# Side-chain replacements in a minibinder against CheW

The starting design is a helical minibinder of 64 residues, modelled against the bacterial chemotaxis protein CheW. All structures and binding outcomes here are computational predictions, and none comes from an assay.

Target sequence: MKSVIFTLGDKEYGVDISEVREVIRLRPITRIPDTADFVEGVISLRGKVVPLINLRVRLGMDKTVLPKTGRIIITRVDSHSVGVIVDSVADVVSLDQASVTPPDEMLKDAEYLVGVARIGERLIIMTDIGKLLRGDIGSHIKKVHDRVEIRKKE

Starting design: MKELLEYFEKHPPDSPEDFIVQAAKGKITQKEFDEIAERYKKTFSKEELKKIEKELKEKGYLKN

Predicted structure:
Amino acid sequence: MKSVIFTLGDKEYGVDISEVREVIRLRPITRIPDTADFVEGVISLRGKVVPLINLRVRLGMDKTVLPKTGRIIITRVDSHSVGVIVDSVADVVSLDQASVTPPDEMLKDAEYLVGVARIGERLIIMTDIGKLLRGDIGSHIKKVHDRVEIRKKE
Amino acid sequence: MKELLEYFEKHPPDSPEDFIVQAAKGKITQKEFDEIAERYKKTFSKEELKKIEKELKEKGYLKN
Repeated sequence: MKSVIFTLGDKEYGVDISEVREVIRLRPITRIPDTADFVEGVISLRGKVVPLINLRVRLGMDKTVLPKTGRIIITRVDSHSVGVIVDSVADVVSLDQASVTPPDEMLKDAEYLVGVARIGERLIIMTDIGKLLRGDIGSHIKKVHDRVEIRKKE
Repeated sequence: MKELLEYFEKHPPDSPEDFIVQAAKGKITQKEFDEIAERYKKTFSKEELKKIEKELKEKGYLKN
């Protein structure tokens, strides 16, 4: 199993490489009024409008200026592309599933949390980005997408 | 076996991390890496291309 490793703050997170369509640099973001605070806005990607989720905000981390190393991980939720803003993308690693420790009871409320993997001295918080984006975030993403599609002349 | 090059023609690479991610989805040859690097030399600096090549070799995603 291969996982893309990204950072938020001083922590490393992993996502299954099959969930990652592409990784792009930050680019100018068009803000959409009256959206949840974790909705950073939208970008245009090859003529398609892609909503952006600020993952730091979604996870309750300190709001910071987006770093120059910042990246957008493009993923797919149902039939829509969604971008997730992260502090950096570090590397791609191969993980044995036996090396992933399931979350304990104090992490039980985070359905998107798959477990924790150790690679040498690195501790990687493994995530299911699809589950993260389908819950309450999914409804906010769809609202943004619908508002943008309505504004097209169709 | 030019799957990655064909993918990048439809989805031009934007970041060094994207190149590494796409190559990691399927092993590529040194010849294929060189062809992609030449075609996208305006997208990636020489330093970036060296780093990408080193990472792919170290992780076993680039074969001779």

The binder lies against a site made mostly of strands. Its helix 2 and the preceding loop follow the target from Val20 to Arg27, hydrogen-bonding to the backbone, while binder Val21 rests against target Val4 and Ile17. Helix 4 and the tail reach target Lys2, Asp91 and Val92.

Round 1. With A24E in helix 2 and K59E in helix 4, computed binding falls sharply. Binder Ala24 had touched target Val92 and bonded through its backbone to Lys2, while binder Lys59 paired with target Asp91. The variant cannot be placed reliably, but an acid would plausibly suit neither the hydrophobic valine nor the negative aspartate.

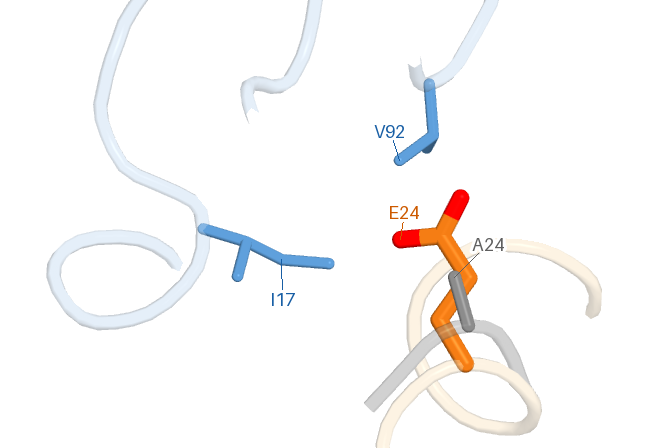
A24E overlaid on the earlier pose near target Ile17 and Val92, with the old side chain gray, the new one orange and target residues blue. Each close-up shows one of several predicted models, with close polar atoms joined by dashes; the text follows the consensus of the predictions, so the two can differ.

Round 2. H11N in the loop, with E17N and K25V in helix 2, is predicted to diminish binding greatly. The original residues supplied, respectively, a contact with target Arg46, a salt bridge to Arg71 and a hydrogen bond to Val20's backbone. No dependable pose emerges, though Asn lacks the charge for that bridge and Val's side chain cannot hydrogen-bond.

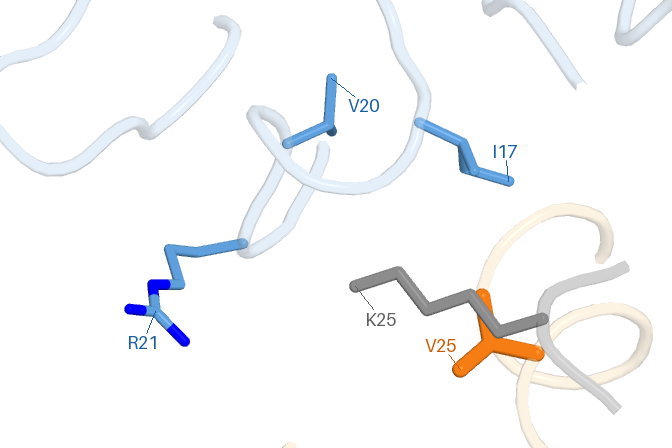
K25V overlaid on the earlier pose, beside target Ile17, Val20 and Arg21.

Round 3. E55K and K59R in helix 4, plus Y61F in the tail, are predicted to boost binding. Binder Glu55 had sat near the like-charged target Asp91; Lys55 forms a salt bridge with it. Arg59 keeps its own bridge to Asp91 and adds contact with target Val93, though it remains near the positive Arg122. Phe61 touches target Lys2 and Val92 as Tyr did, and binder Ile20 takes over from Ala24 against Val92. Turning repulsion into attraction is a likely contributor, although no replacement is isolated. All three are carried forward.

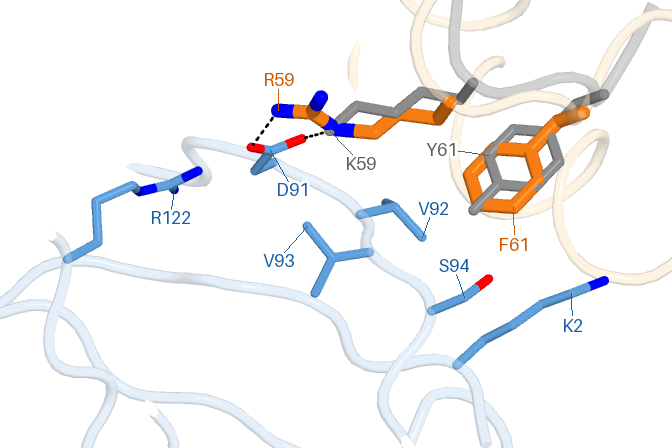
K59R and Y61F with target Lys2, Asp91, Val92, Val93 and Arg122.

Round 4. Combining D14Y in the loop with F61S in the tail ranks far worse than the best design so far. Binder Tyr14 touches target Ile24 and Leu45, but gives up the aspartate's salt bridge to Arg27 and its hydrogen bond to Arg25's backbone. Ser61 hydrogen-bonds to target Lys2 but leaves Val92. The new contacts apparently do not repay the lost charge pairing and hydrophobic cover.

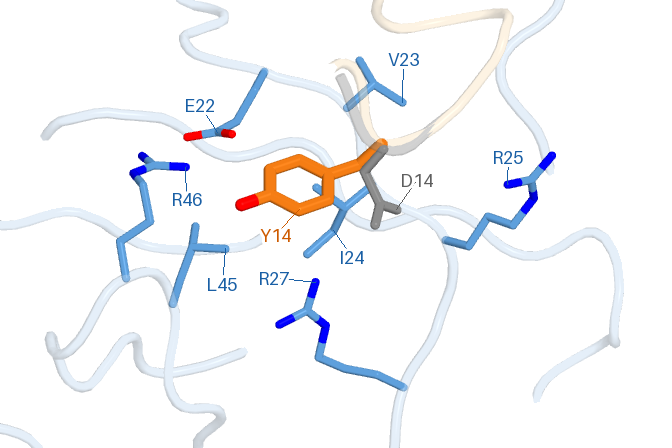
D14Y among target Ile24, Arg25, Arg27 and Leu45.

Round 5. K25F in helix 2 and E48R in helix 4 send computed binding steeply down. The binder's position becomes uncertain. Phe cannot reproduce binder Lys25's hydrogen bond to the backbone of target Val20, and Arg48 would put a positive charge where Glu48 paired with target Arg25.

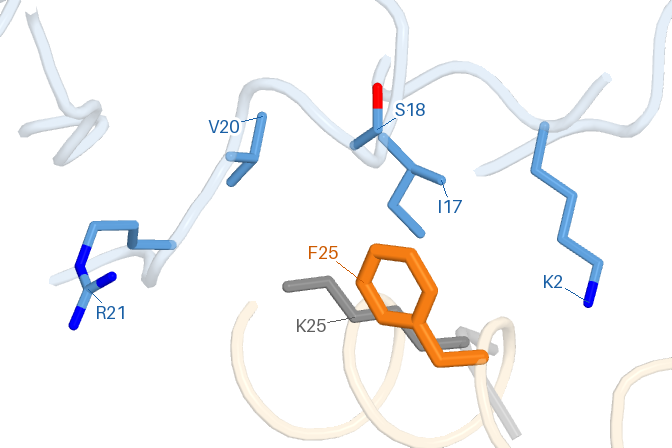
K25F superimposed on the earlier pose, near target Ile17, Val20 and Arg21.

Round 6. Next come K55E in helix 4 and F61K in the tail, and the design ranks much worse. Binder Glu55 loses the salt bridge to target Asp91 and finds no lasting partner. Lys61 trades the ring's contacts with target Lys2 and Val92 for a positive charge near Lys2. Both charges look mismatched to their surroundings.

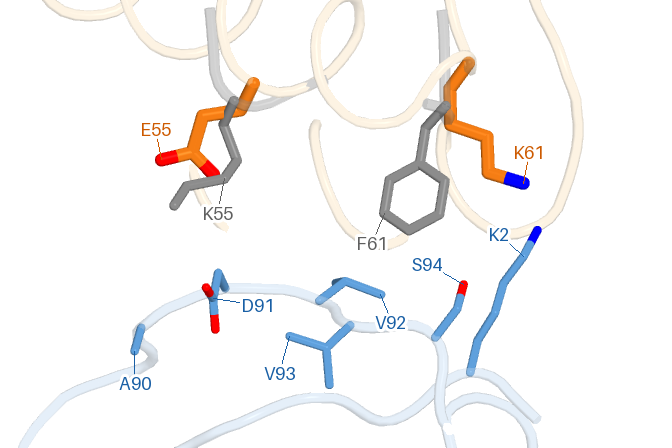
F61K and K55E with target Lys2, Asp91 and Val92.

Round 7. Q22N in helix 2 together with R59A in helix 4 is predicted to diminish binding. Binder Asn22 retains glutamine's hydrogen bond to the backbone of target Arg21. Ala59 only grazes target Val92, giving up the Asp91 bridge and the Val93 contact, so the loss of the long, positive side chain is the likelier cause.

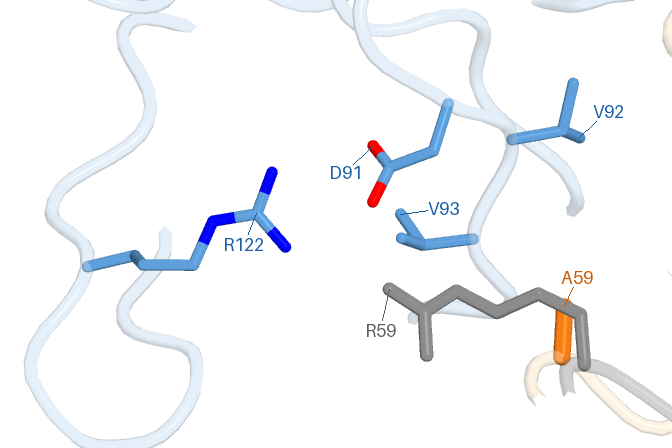
R59A beside target Asp91, Val92, Val93 and Arg122.

Round 8. For D14Y and S15V in the loop with K25Y in helix 2, computed binding drops heavily. The original residues hydrogen-bonded to the target backbone at Arg25, Val23 and Val20, respectively. Bulkier or less polar side chains may disrupt that row of bonds, but there is no trustworthy pose to confirm it.

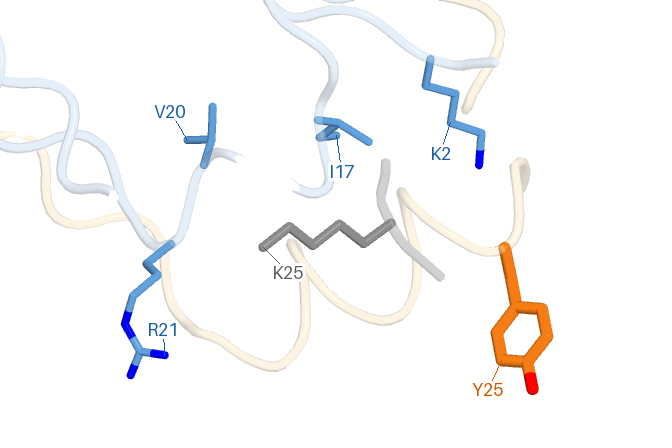
K25Y laid onto the earlier pose, with target Lys2, Ile17, Val20 and Arg21.

Round 9. A24L in helix 2, with E48D and K55E in helix 4, ranks far worse. The model finds no settled placement. Leu adds bulk where the binder backbone meets target Lys2, Asp shortens the reach toward target Arg25, and Glu cannot keep the salt bridge to target Asp91. Any of these could contribute.

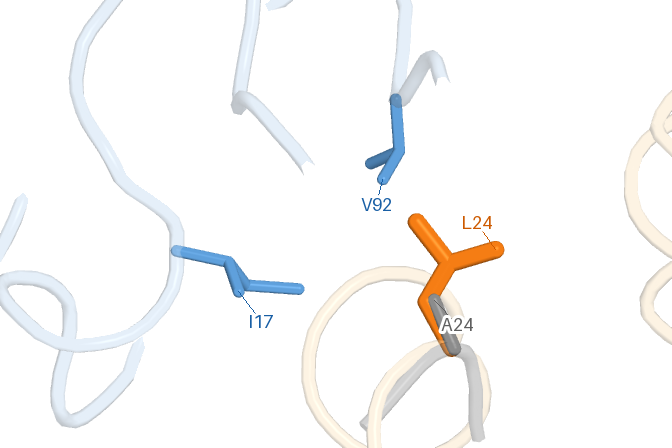
A24L overlaid on the earlier pose, near target Ile17 and Val92.

Round 10. V21I, Q22W and A24L, all in helix 2, are predicted to diminish binding severely. Binder Val21 had nestled against target Val4 and Ile17, with Gln22 bonded to the backbone of target Arg21 and Ala24 to Lys2. Every replacement is larger, so crowding is a reasonable guess, though the pose is too uncertain to show it.

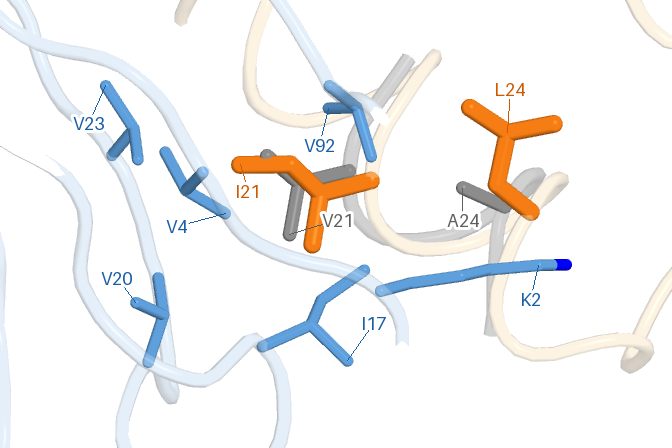
V21I and A24L superimposed on the earlier pose, with target Lys2, Val4, Ile17 and Val92.

Round 11. With A24I and K25A in helix 2, computed binding goes far down. Again the binder has no reliable placement. Branched Ile may crowd the approach to target Lys2, while Ala has neither lysine's long stem to lie against target Ile17 nor its amine to bond with Val20's backbone.

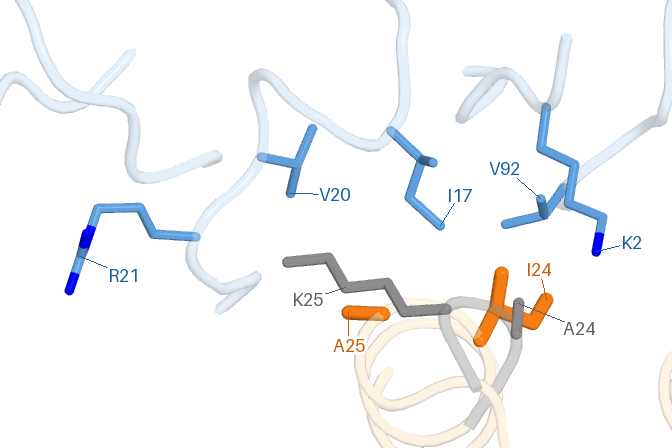
K25A and A24I laid onto the earlier pose, near target Lys2, Ile17, Val20 and Val92.

Round 12. D14N and S15G in the loop, plus E48S in helix 4, rank worse. Binder Asn14 still touches target Ile24 but loses the bonds to Arg25 and the bridge to Arg27. Gly15 drops the hydrogen bond to target Val23, and Ser48 the bridge to target Arg25. Removing acids from this arginine-rich edge probably costs attraction, even where Asn preserves the shape.

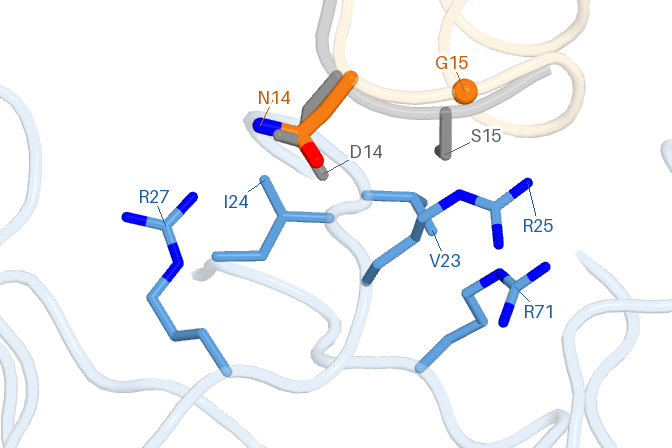
D14N and S15G with target Val23, Ile24, Arg25 and Arg27.

Round 13. H11Y in the loop and Q22N in helix 2 leave computed binding about level. Binder Tyr11 keeps histidine's contact with target Arg46, reaches Glu22 and hydrogen-bonds to Arg21. The shorter Asn22 this time only brushes target Arg21. A gain and a loss may cancel, and neither replacement is kept.

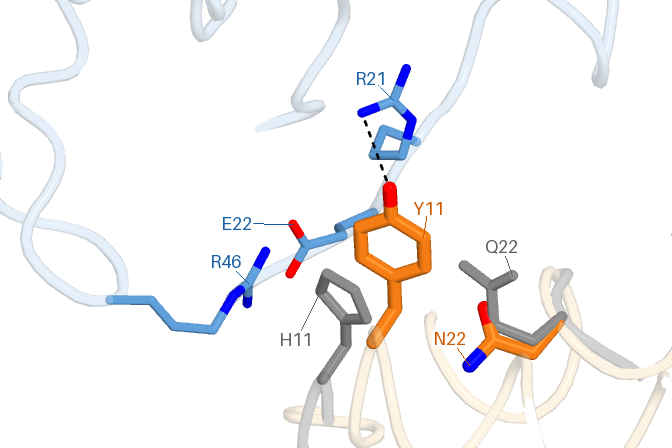
H11Y and Q22N beside target Arg21, Glu22 and Arg46.

Round 14. D14E in the loop, with K55Q and R59F in helix 4, is predicted to diminish binding substantially. Binder Glu14 keeps the bridge to target Arg27, but loses the hydrogen bonds with Arg25 and approaches the negative Glu22, suggesting that length matters as well as charge. Gln55 bonds to the backbone of target Ala90 and Phe59 lies against Asp91 and Val93, leaving that aspartate without its positive partners.

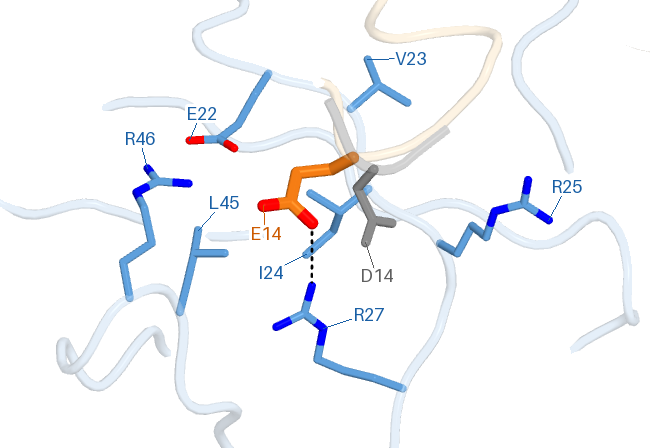
D14E among target Glu22, Ile24, Arg25 and Arg27.

Round 15. Y7Q in helix 1, with E17Y and I20V in helix 2, ranks much worse. Binder Gln7 lacks tyrosine's hydrogen bond to the backbone of target Arg21. Tyr17 leaves target Val23, Val89 and the Arg71 salt bridge for Ala90 and Asp91, while binder Val20 still touches target Val92. Binder Ser15 and Glu48 also lose their bonds, so the disturbance seems to spread beyond the replaced positions.

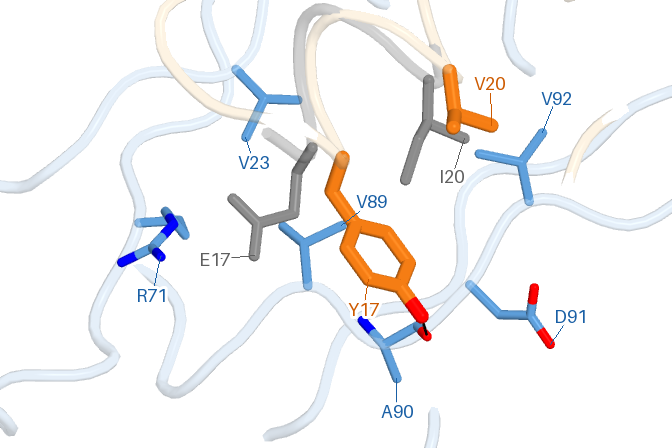
E17Y and I20V with target Val23, Arg71, Val89, Ala90, Asp91 and Val92.

Round 16. D14P in the loop and F61M in the tail lower computed binding by a wide margin. Proline has neither a charge nor a backbone NH, and Pro14 merely skims target Arg25, with aspartate's bonds gone. Flexible Met61 does not hold the ring's place against target Lys2 and Val92.

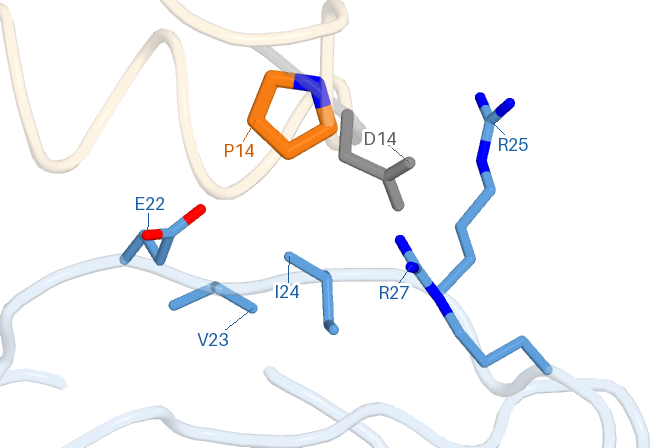
D14P near target Ile24, Arg25 and Arg27.

Round 17. With H11F in the loop and D18E in helix 2, computed binding goes up. Binder Phe11 rests against target Arg46, as His did. Glu18 keeps the hydrogen bond to the backbone of target Val23, though it no longer packs against that residue, and it stays near the like-charged Glu22. Phenylalanine may suit the arginine's flat face, but the contacts do not explain the gain. Both replacements are carried forward.

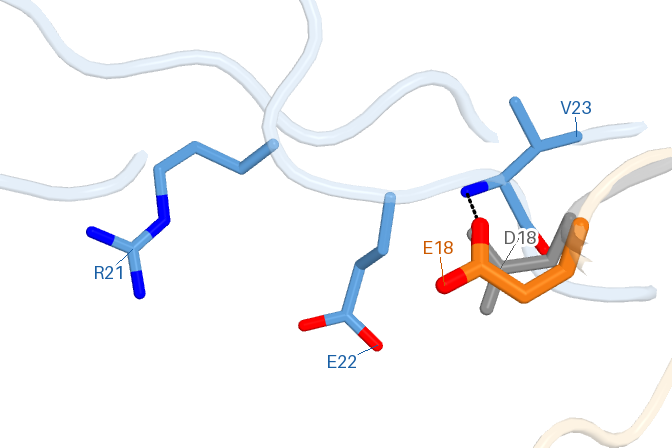
D18E beside target Arg21, Glu22 and Val23.

Round 18. D14E in the loop, with E18R and K25R in helix 2, ranks far worse than the best design so far. No convincing pose results. Arg18 might have paired with target Glu22, but it cannot accept a backbone hydrogen bond from Val23 as an acid can. The longer Glu14 and bulkier Arg25 on the binder may likewise misfit their backbone partners.

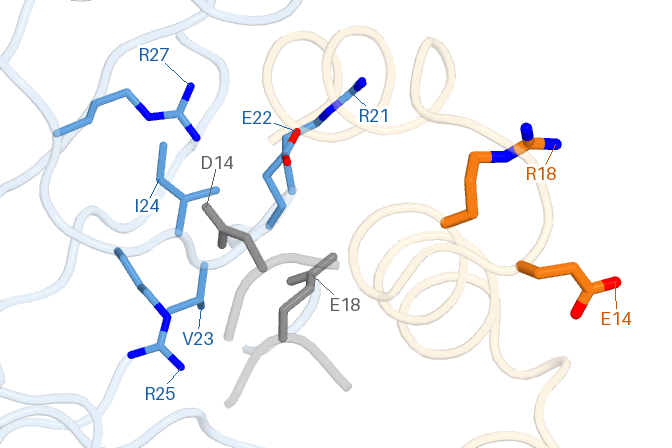
D14E and E18R overlaid on the earlier pose, with target Glu22, Val23, Arg25 and Arg27.

The best design overall comes from round 17 and carries H11F, D18E, E55K, K59R and Y61F. It ranks better than the start, and its interface is predicted with confidence.

Final design: MKELLEYFEKFPPDSPEEFIVQAAKGKITQKEFDEIAERYKKTFSKEELKKIEKKLKERGFLKN

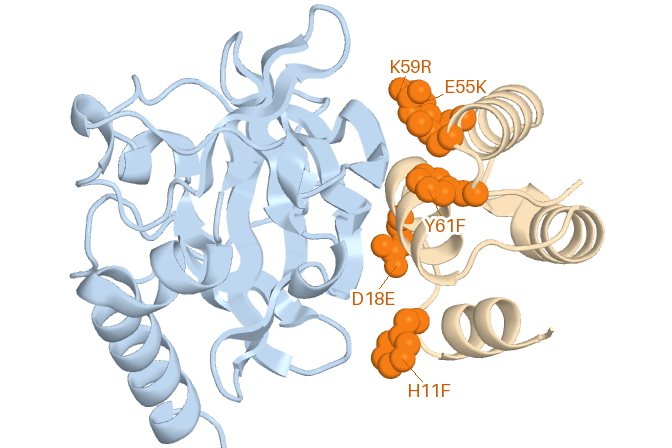
The final complex, with the target pale blue, the binder pale orange and side chains that differ from the start as orange spheres.

Because the replacements came in groups, the preferences at single positions are inferences. The predictions favor a binder that hydrogen-bonds along the target's backbone from Val20 to Arg25, using binder Asp14, Ser15, Glu18, Gln22 and Lys25. They also favor matched charges: binder Asp14, Glu17 and Glu48 opposite target Arg27, Arg71 and Arg25, and binder Lys55 and Arg59 around target Asp91. Hydrophobic contact comes from binder Val21 against target Val4 and Ile17, and from binder Ile20 and Phe61 against target Val92. An aromatic ring suits binder position 11, beside target Arg46.

The predictions argue against acids facing target Asp91, against giving up the ring at binder position 61, and against trading salt bridges for neutral contacts. Above all, they favor leaving binder Asp14, Ala24 and Lys25 alone: every variant that alters Asp14 ranks worse, and every one that enlarges Ala24 or replaces Lys25 loses its reliable pose.